User: What surface does this nanobody cover on its target, a DUF3630 family protein from Agarivorans?

Target: MQQLANGIEVLSEHAVVTIAKQFSESQFLANAQQFVKQQQWQHAFVEQGADWQVLGFYIEQQLWWFRYDALSQGAWFECANSEHFLTSSAPLLVALNHANFD

Starting nanobody: QVQLVESGGGLVQPGGSLRLSCAASRSLSSFLLMGWYRQAPGKERESVASHSRTGTTNYADSVKGRFTISRDNAKNTVYLQMNSLKPEDTAVYYCTTVDRATFEQSWGQGTQVTVSS

Modelled complex:
Amino acid sequence: MQQLANGIEVLSEHAVVTIAKQFSESQFLANAQQFVKQQQWQHAFVEQGADWQVLGFYIEQQLWWFRYDALSQGAWFECANSEHFLTSSAPLLVALNHANFD
Amino acid sequence: QVQLVESGGGLVQPGGSLRLSCAASRSLSSFLLMGWYRQAPGKERESVASHSRTGTTNYADSVKGRFTISRDNAKNTVYLQMNSLKPEDTAVYYCTTVDRATFEQSWGQGTQVTVSS
Repeated sequence: MQQLANGIEVLSEHAVVTIAKQFSESQFLANAQQFVKQQQWQHAFVEQGADWQVLGFYIEQQLWWFRYDALSQGAWFECANSEHFLTSSAPLLVALNHANFD
Repeated sequence: QVQLVESGGGLVQPGGSLRLSCAASRSLSSFLLMGWYRQAPGKERESVASHSRTGTTNYADSVKGRFTISRDNAKNTVYLQMNSLKPEDTAVYYCTTVDRATFEQSWGQGTQVTVSS
């Protein structure tokens, strides 16, 4: 586990990057879509269930999920193919260091 | 577990076309994402094209305008139409799905596409 500035934590063993920002159910997807659009990363899908929301997107050719849990109001990033996490997370961490979520 | 069976690979000359098929053992509505990855010798597996449950498509820059992903929900089948093939498209192509309930990614066995003159 590695903790970075702005409440960013890298959980390499799970291919996860967490952020300290909490969202309401009405905030998450708009913020997530804006964040990905600002990085010019490609959109894959948006889906939601009763207590979760997810934006799928690509950093270059690697699939990532920006996931939200309504019960904790927490959000995190997850790399679909954990074998590529170390190389693919570098651009994500740069983007998060400059991110401004509402 | 879902079973994914690819077909349609083969040997083709540059500029040629192939259509890959991937038959899934379950309804396509049970997946968040359906798609194709490829892996050339000595390279990382990379996303080529994807089709979301609700209809959004995505393509790698190297294949935009040449490849088209589509689906037939009645046949539980995802297709990749590959046109204007180049030698650099040579790879094993894998069908993949992401389960809507578990987020597990499943893979087919792969089908070889070889583009050579």

Advisor: It covers mostly strands, along with neighbouring loops and a bit of helix. The strands present the target's aromatic F45, W52, Y58 and W65, nonpolar A44, V54 and L63, and charged E47 and R67. Numbering runs sequentially along each chain, without an antibody scheme. All structures and binding effects here are computed predictions, not experimental measurements. Each round is compared with the reference, the best design so far.

User: The binder's N58, in CDR2, lies against the target's Q42 and Y58 and hydrogen-bonds to the backbone of H43. Would N58S make the binder better?

Advisor: Probably not; it looks far worse, and no reliable pose emerges. Serine can hydrogen-bond, but it may be too short to reach that backbone.

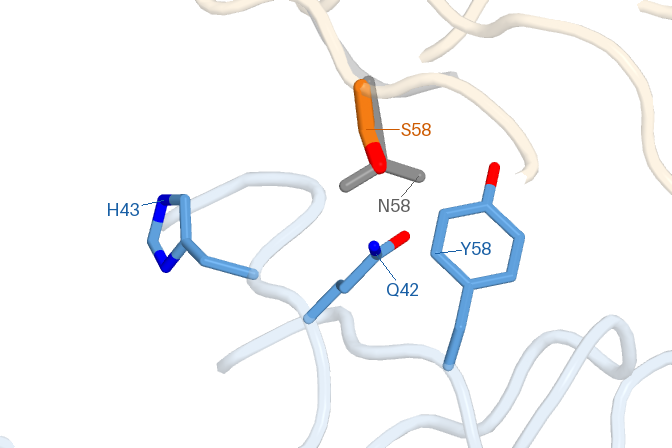
N58S laid onto the earlier design's pose, with the old side chain gray, the new one orange, and target Q42, H43 and Y58 blue. The close-ups each come from a single predicted structure, whose polar contacts are dashed; some don't hold up in repeat predictions, and the text doesn't count them.

User: Any binding penalty from N58A, at that same asparagine beside the target's H43?

Advisor: Yes, a large predicted penalty, with the binder's placement uncertain. A methyl group offers no hydrogen bond and little surface for the target's Y58, which could explain the loss.

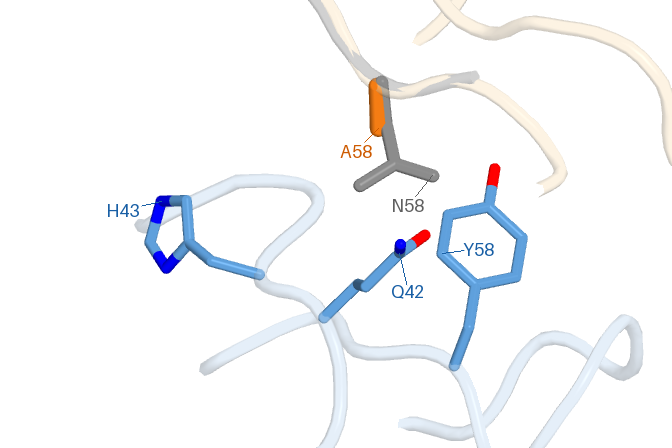
N58A laid onto the earlier design's pose, near target Q42, H43 and Y58.

User: The binder's R53, also in CDR2, forms a salt bridge with the target's E47. Would R53L bind any differently from the reference?

Advisor: Yes, more weakly in the prediction, which settles on no convincing pose. Leucine retains some of arginine's greasy stem but lacks the positive charge that presumably suits the glutamate.

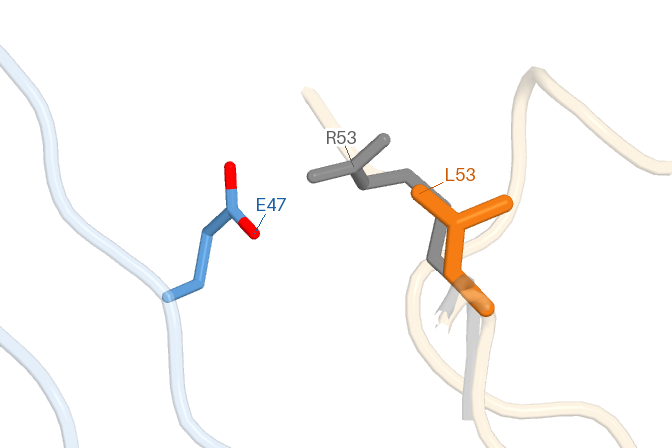
R53L beside target E47.

User: Does R53Q, at the same salt bridge, weaken or strengthen the association?

Advisor: It is predicted to weaken it, and the docking is again doubtful. Glutamine can donate hydrogen bonds, but it is neutral and shorter, so polarity alone seems insufficient here.

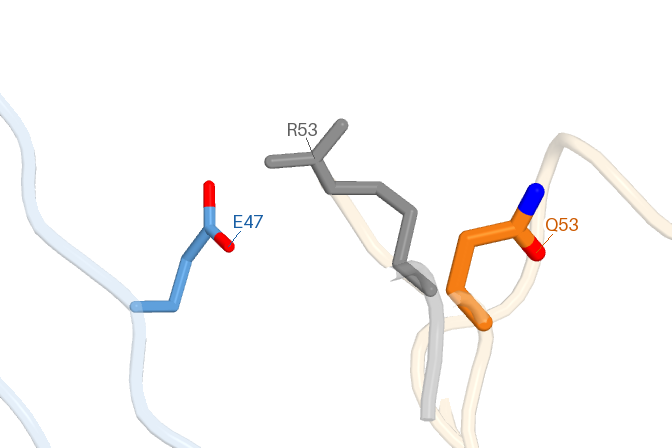
R53Q beside target E47.

User: The binder's S52, in CDR2, rests against the target's F45. Would S52D tighten or loosen the grip?

Advisor: Loosen it greatly, by prediction, leaving no trustworthy pose. Aspartate would put a negative charge against an aromatic ring and not far from the target's E47, probably a poor place to shed its water.

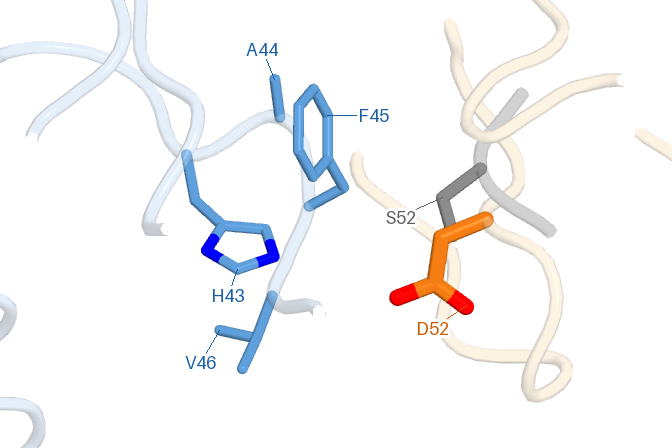
S52D with target H43, A44, F45 and V46.

User: Back to the arginine paired with the target's E47. After R53H, how well does this binder bind?

Advisor: Probably less well than before, with no clear arrangement for the complex. Histidine is short and mostly uncharged at neutral pH. Together with leucine and glutamine, it suggests that this position needs a long, positive side chain.

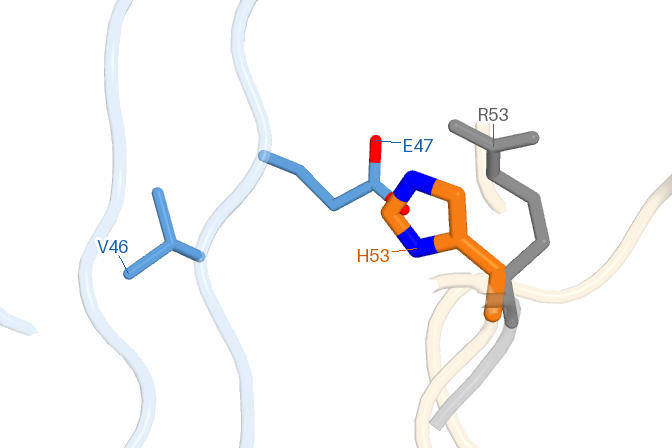
R53H laid onto the earlier design's pose, near target V46 and E47.

User: The binder's L32, in CDR1, touches the target's F45 and E47. Would L32Q make the binder better?

Advisor: Probably not; it looks about unchanged, so the reference keeps leucine. Glutamine touches both residues and adds a hydrogen bond to E47. Elsewhere, the binder's S47 takes over from its E46 in nestling against target Q61, and its F103 trades target R67 for F45. The new bond may merely offset the cost of partly burying an amide.

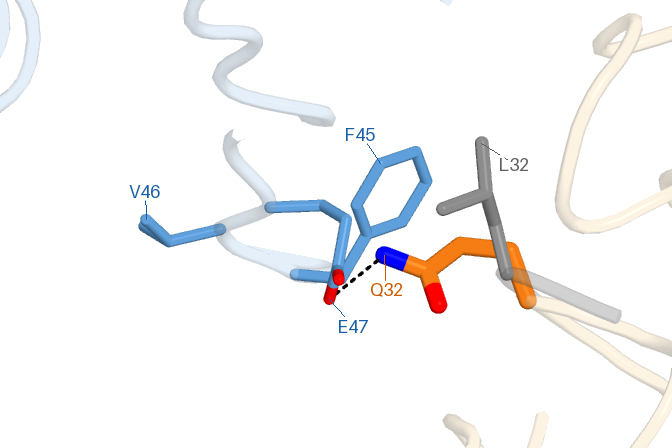
L32Q with target F45, V46 and E47.

User: Any binding penalty from N58T, replacing the asparagine that meets the target's Q42, H43 and Y58?

Advisor: Yes, a heavy one is predicted, without a dependable pose. Threonine is bulkier than serine but reaches no farther. The results with serine, alanine and threonine all point to a need for asparagine's length and amide.

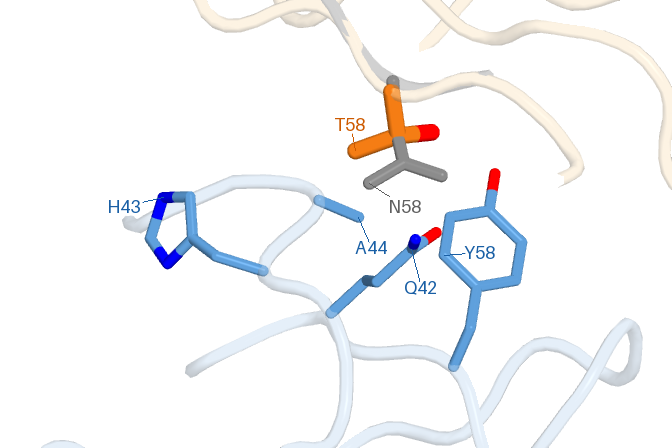
N58T laid onto the earlier design's pose, near target Q42, H43, A44 and Y58.

User: The binder's L33, in CDR1, sits against the target's A44, F45 and L63. Would L33V change how it binds?

Advisor: Yes, it is expected to bind more weakly, and its position becomes uncertain. Valine is also hydrophobic, but it is shorter and probably leaves this nonpolar patch underfilled.

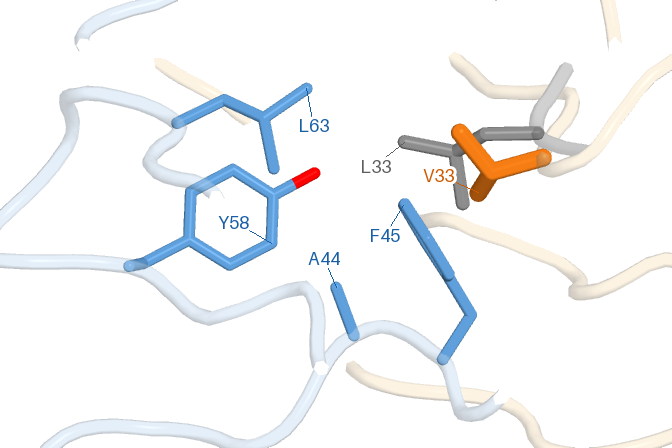
L33V with target A44, F45, Y58 and L63.

User: The binder's F103, in CDR3, nestles among the target's W52, V54, W65 and R67. Does F103W weaken or strengthen the association?

Advisor: It weakens it sharply in the prediction, and no credible pose results. Tryptophan is aromatic too, but its double ring may not fit the space that phenylalanine occupies.

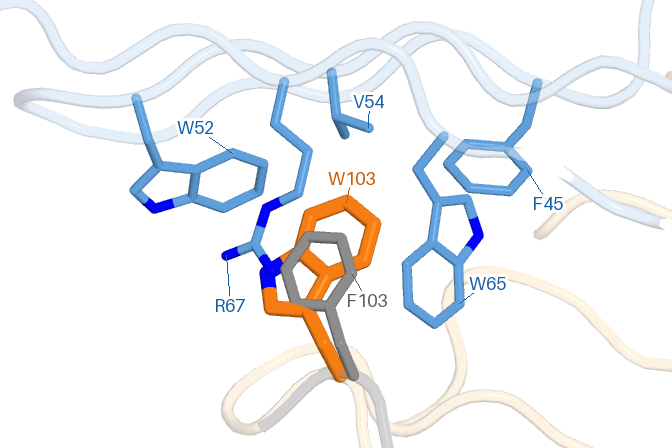
F103W laid onto the earlier design's pose, near target F45, W52, V54, W65 and R67.

User: Would F103P, in that same cluster, tighten or loosen the grip?

Advisor: Loosen it, and by a wide predicted margin, with the docking unresolved. Proline likely cannot fill the space between the target's tryptophans, and its constrained backbone may also distort CDR3.

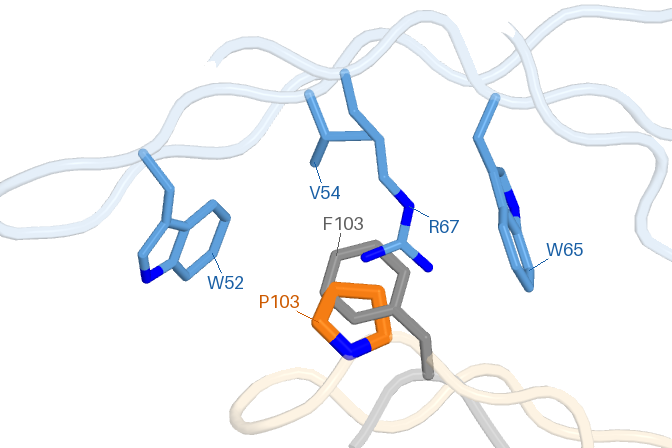
F103P with target W52, V54, W65 and R67.

User: The binder's Q105, in CDR3, only grazes the target's A80 and N81. After Q105M, how well does this binder bind?

Advisor: Probably better than before, and this variant becomes the reference. Methionine likewise just brushes those loop residues, while the binder's S47 gains contact with target Q61. A flexible nonpolar chain might suit this edge better than an amide, but the contacts do not really explain the gain.

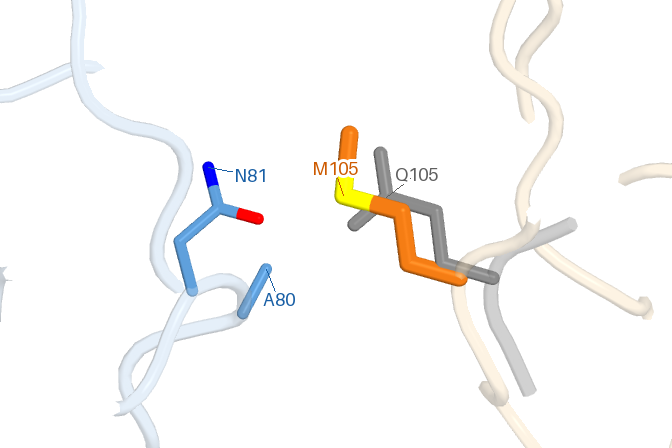
Q105M beside target A80 and N81.

User: The binder's S50, in CDR2, hydrogen-bonds to the target's Y58. With Q105M in place, would S50F make the binder better?

Advisor: Probably not; it looks much worse and yields no believable pose. Phenylalanine removes the hydroxyl and probably crowds the tyrosine.

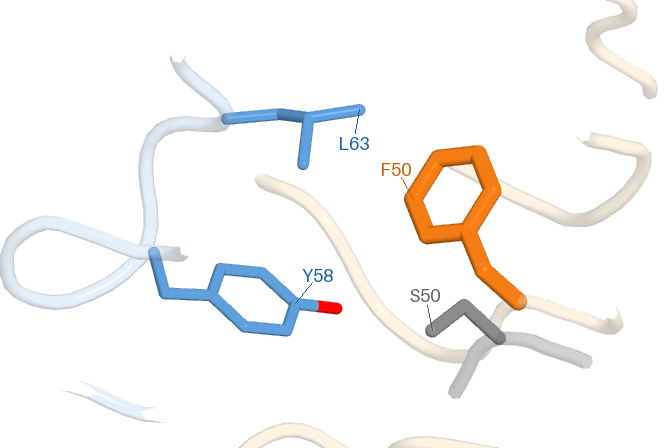
S50F with target Y58 and L63.

User: Any binding penalty from S50L, replacing the same serine at the target's Y58?

Advisor: Yes, a predicted penalty, though milder than with phenylalanine. Leucine leans against Y58 without the hydrogen bond. The binder's S47 loses both its contact with Y58 and its backbone bond to target Q61, and its R45 moves a backbone bond from target Q62 to H84. Binder R100 pairs with target E47, and binder F103 reaches target F45, but these gains apparently fall short. Extra bulk here seems to displace the neighbouring framework.

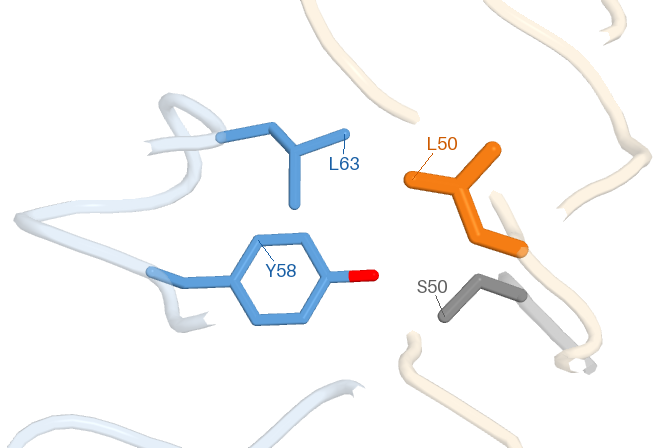
S50L with target Y58 and L63.

User: The binder's T56, in CDR2, makes only glancing contact with the target's H43 and A44. Would T56I bind any differently from the reference?

Advisor: Yes, more strongly by prediction, so the reference now carries Q105M/T56I. Isoleucine settles against A44. Binder S52 also meets target F45, and binder R100 forms a salt bridge with target E47, both contacts seen in the starting design too. Isoleucine keeps threonine's branching while extending its nonpolar surface, which plausibly closes a gap over the alanine.

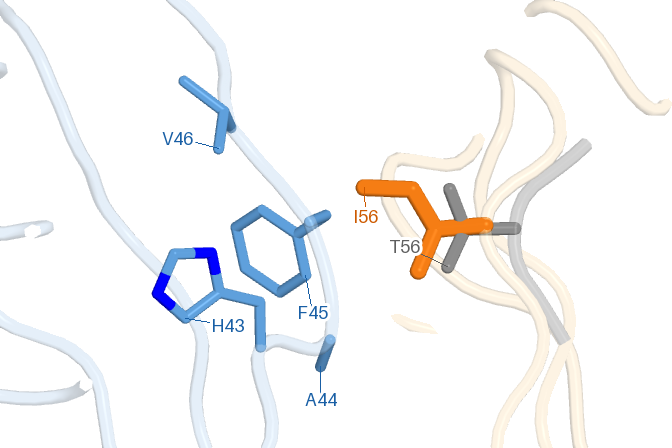
T56I with target H43, A44, F45 and V46.

User: Does F103I, replacing the ring among the target's W52, V54, W65 and R67, weaken or strengthen the association?

Advisor: It is predicted to weaken it severely, with no secure placement, so phenylalanine stays. Taken with tryptophan and proline, isoleucine suggests that hydrophobicity is not enough: the site seems to need a flat ring of phenylalanine's size.

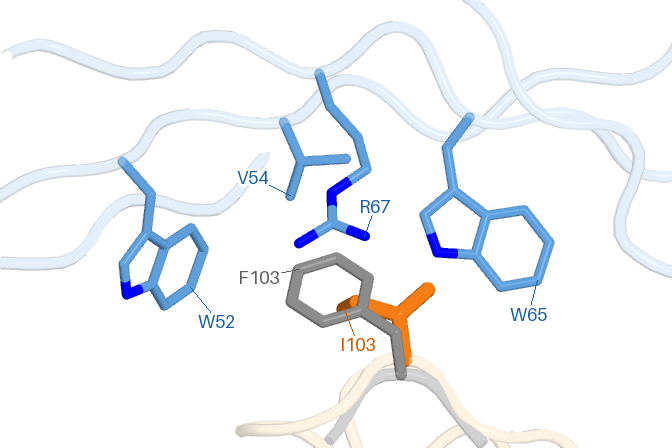
F103I laid onto the earlier design's pose, near target W52, V54, W65 and R67.

User: Which design comes out best overall?

Advisor: The one with Q105M/T56I. It is predicted to bind far better than the start, though the modelled interface is only moderately confident.

Final nanobody: QVQLVESGGGLVQPGGSLRLSCAASRSLSSFLLMGWYRQAPGKERESVASHSRTGITNYADSVKGRFTISRDNAKNTVYLQMNSLKPEDTAVYYCTTVDRATFEMSWGQGTQVTVSS

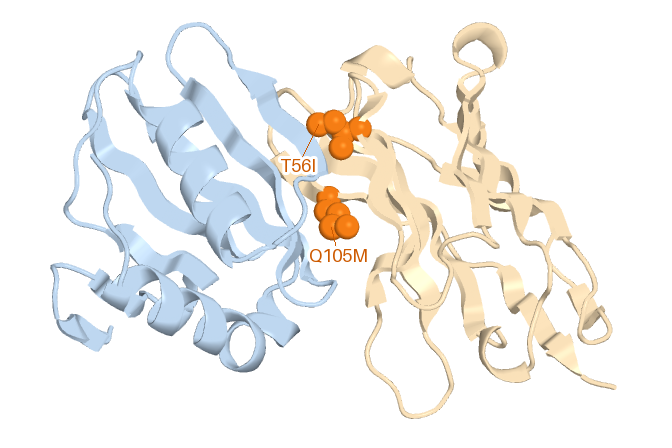
The whole final complex, with the target pale blue, the binder pale orange, and the side chains changed by Q105M/T56I as orange spheres.

User: What does this target want from a binder?

Advisor: The predictions favor close fit to its strands. On the binder, that means phenylalanine at 103 among the target's W52, V54, W65 and R67, and leucine at 33 against A44, F45 and L63. They also favor specific polar partners: asparagine at 58 for the target's H43 backbone, arginine at 53 for its E47, and a small hydroxyl at 50 for its Y58. Binder position 32 accepts leucine or glutamine.

The predicted gains come from nonpolar side chains at lightly engaged binder positions: isoleucine at 56 and, for less clear reasons, methionine at 105. The predictions argue against adding bulk at 50, placing an acid at 52, removing the charge at 53, shortening 33 or 58, or reshaping the ring at 103.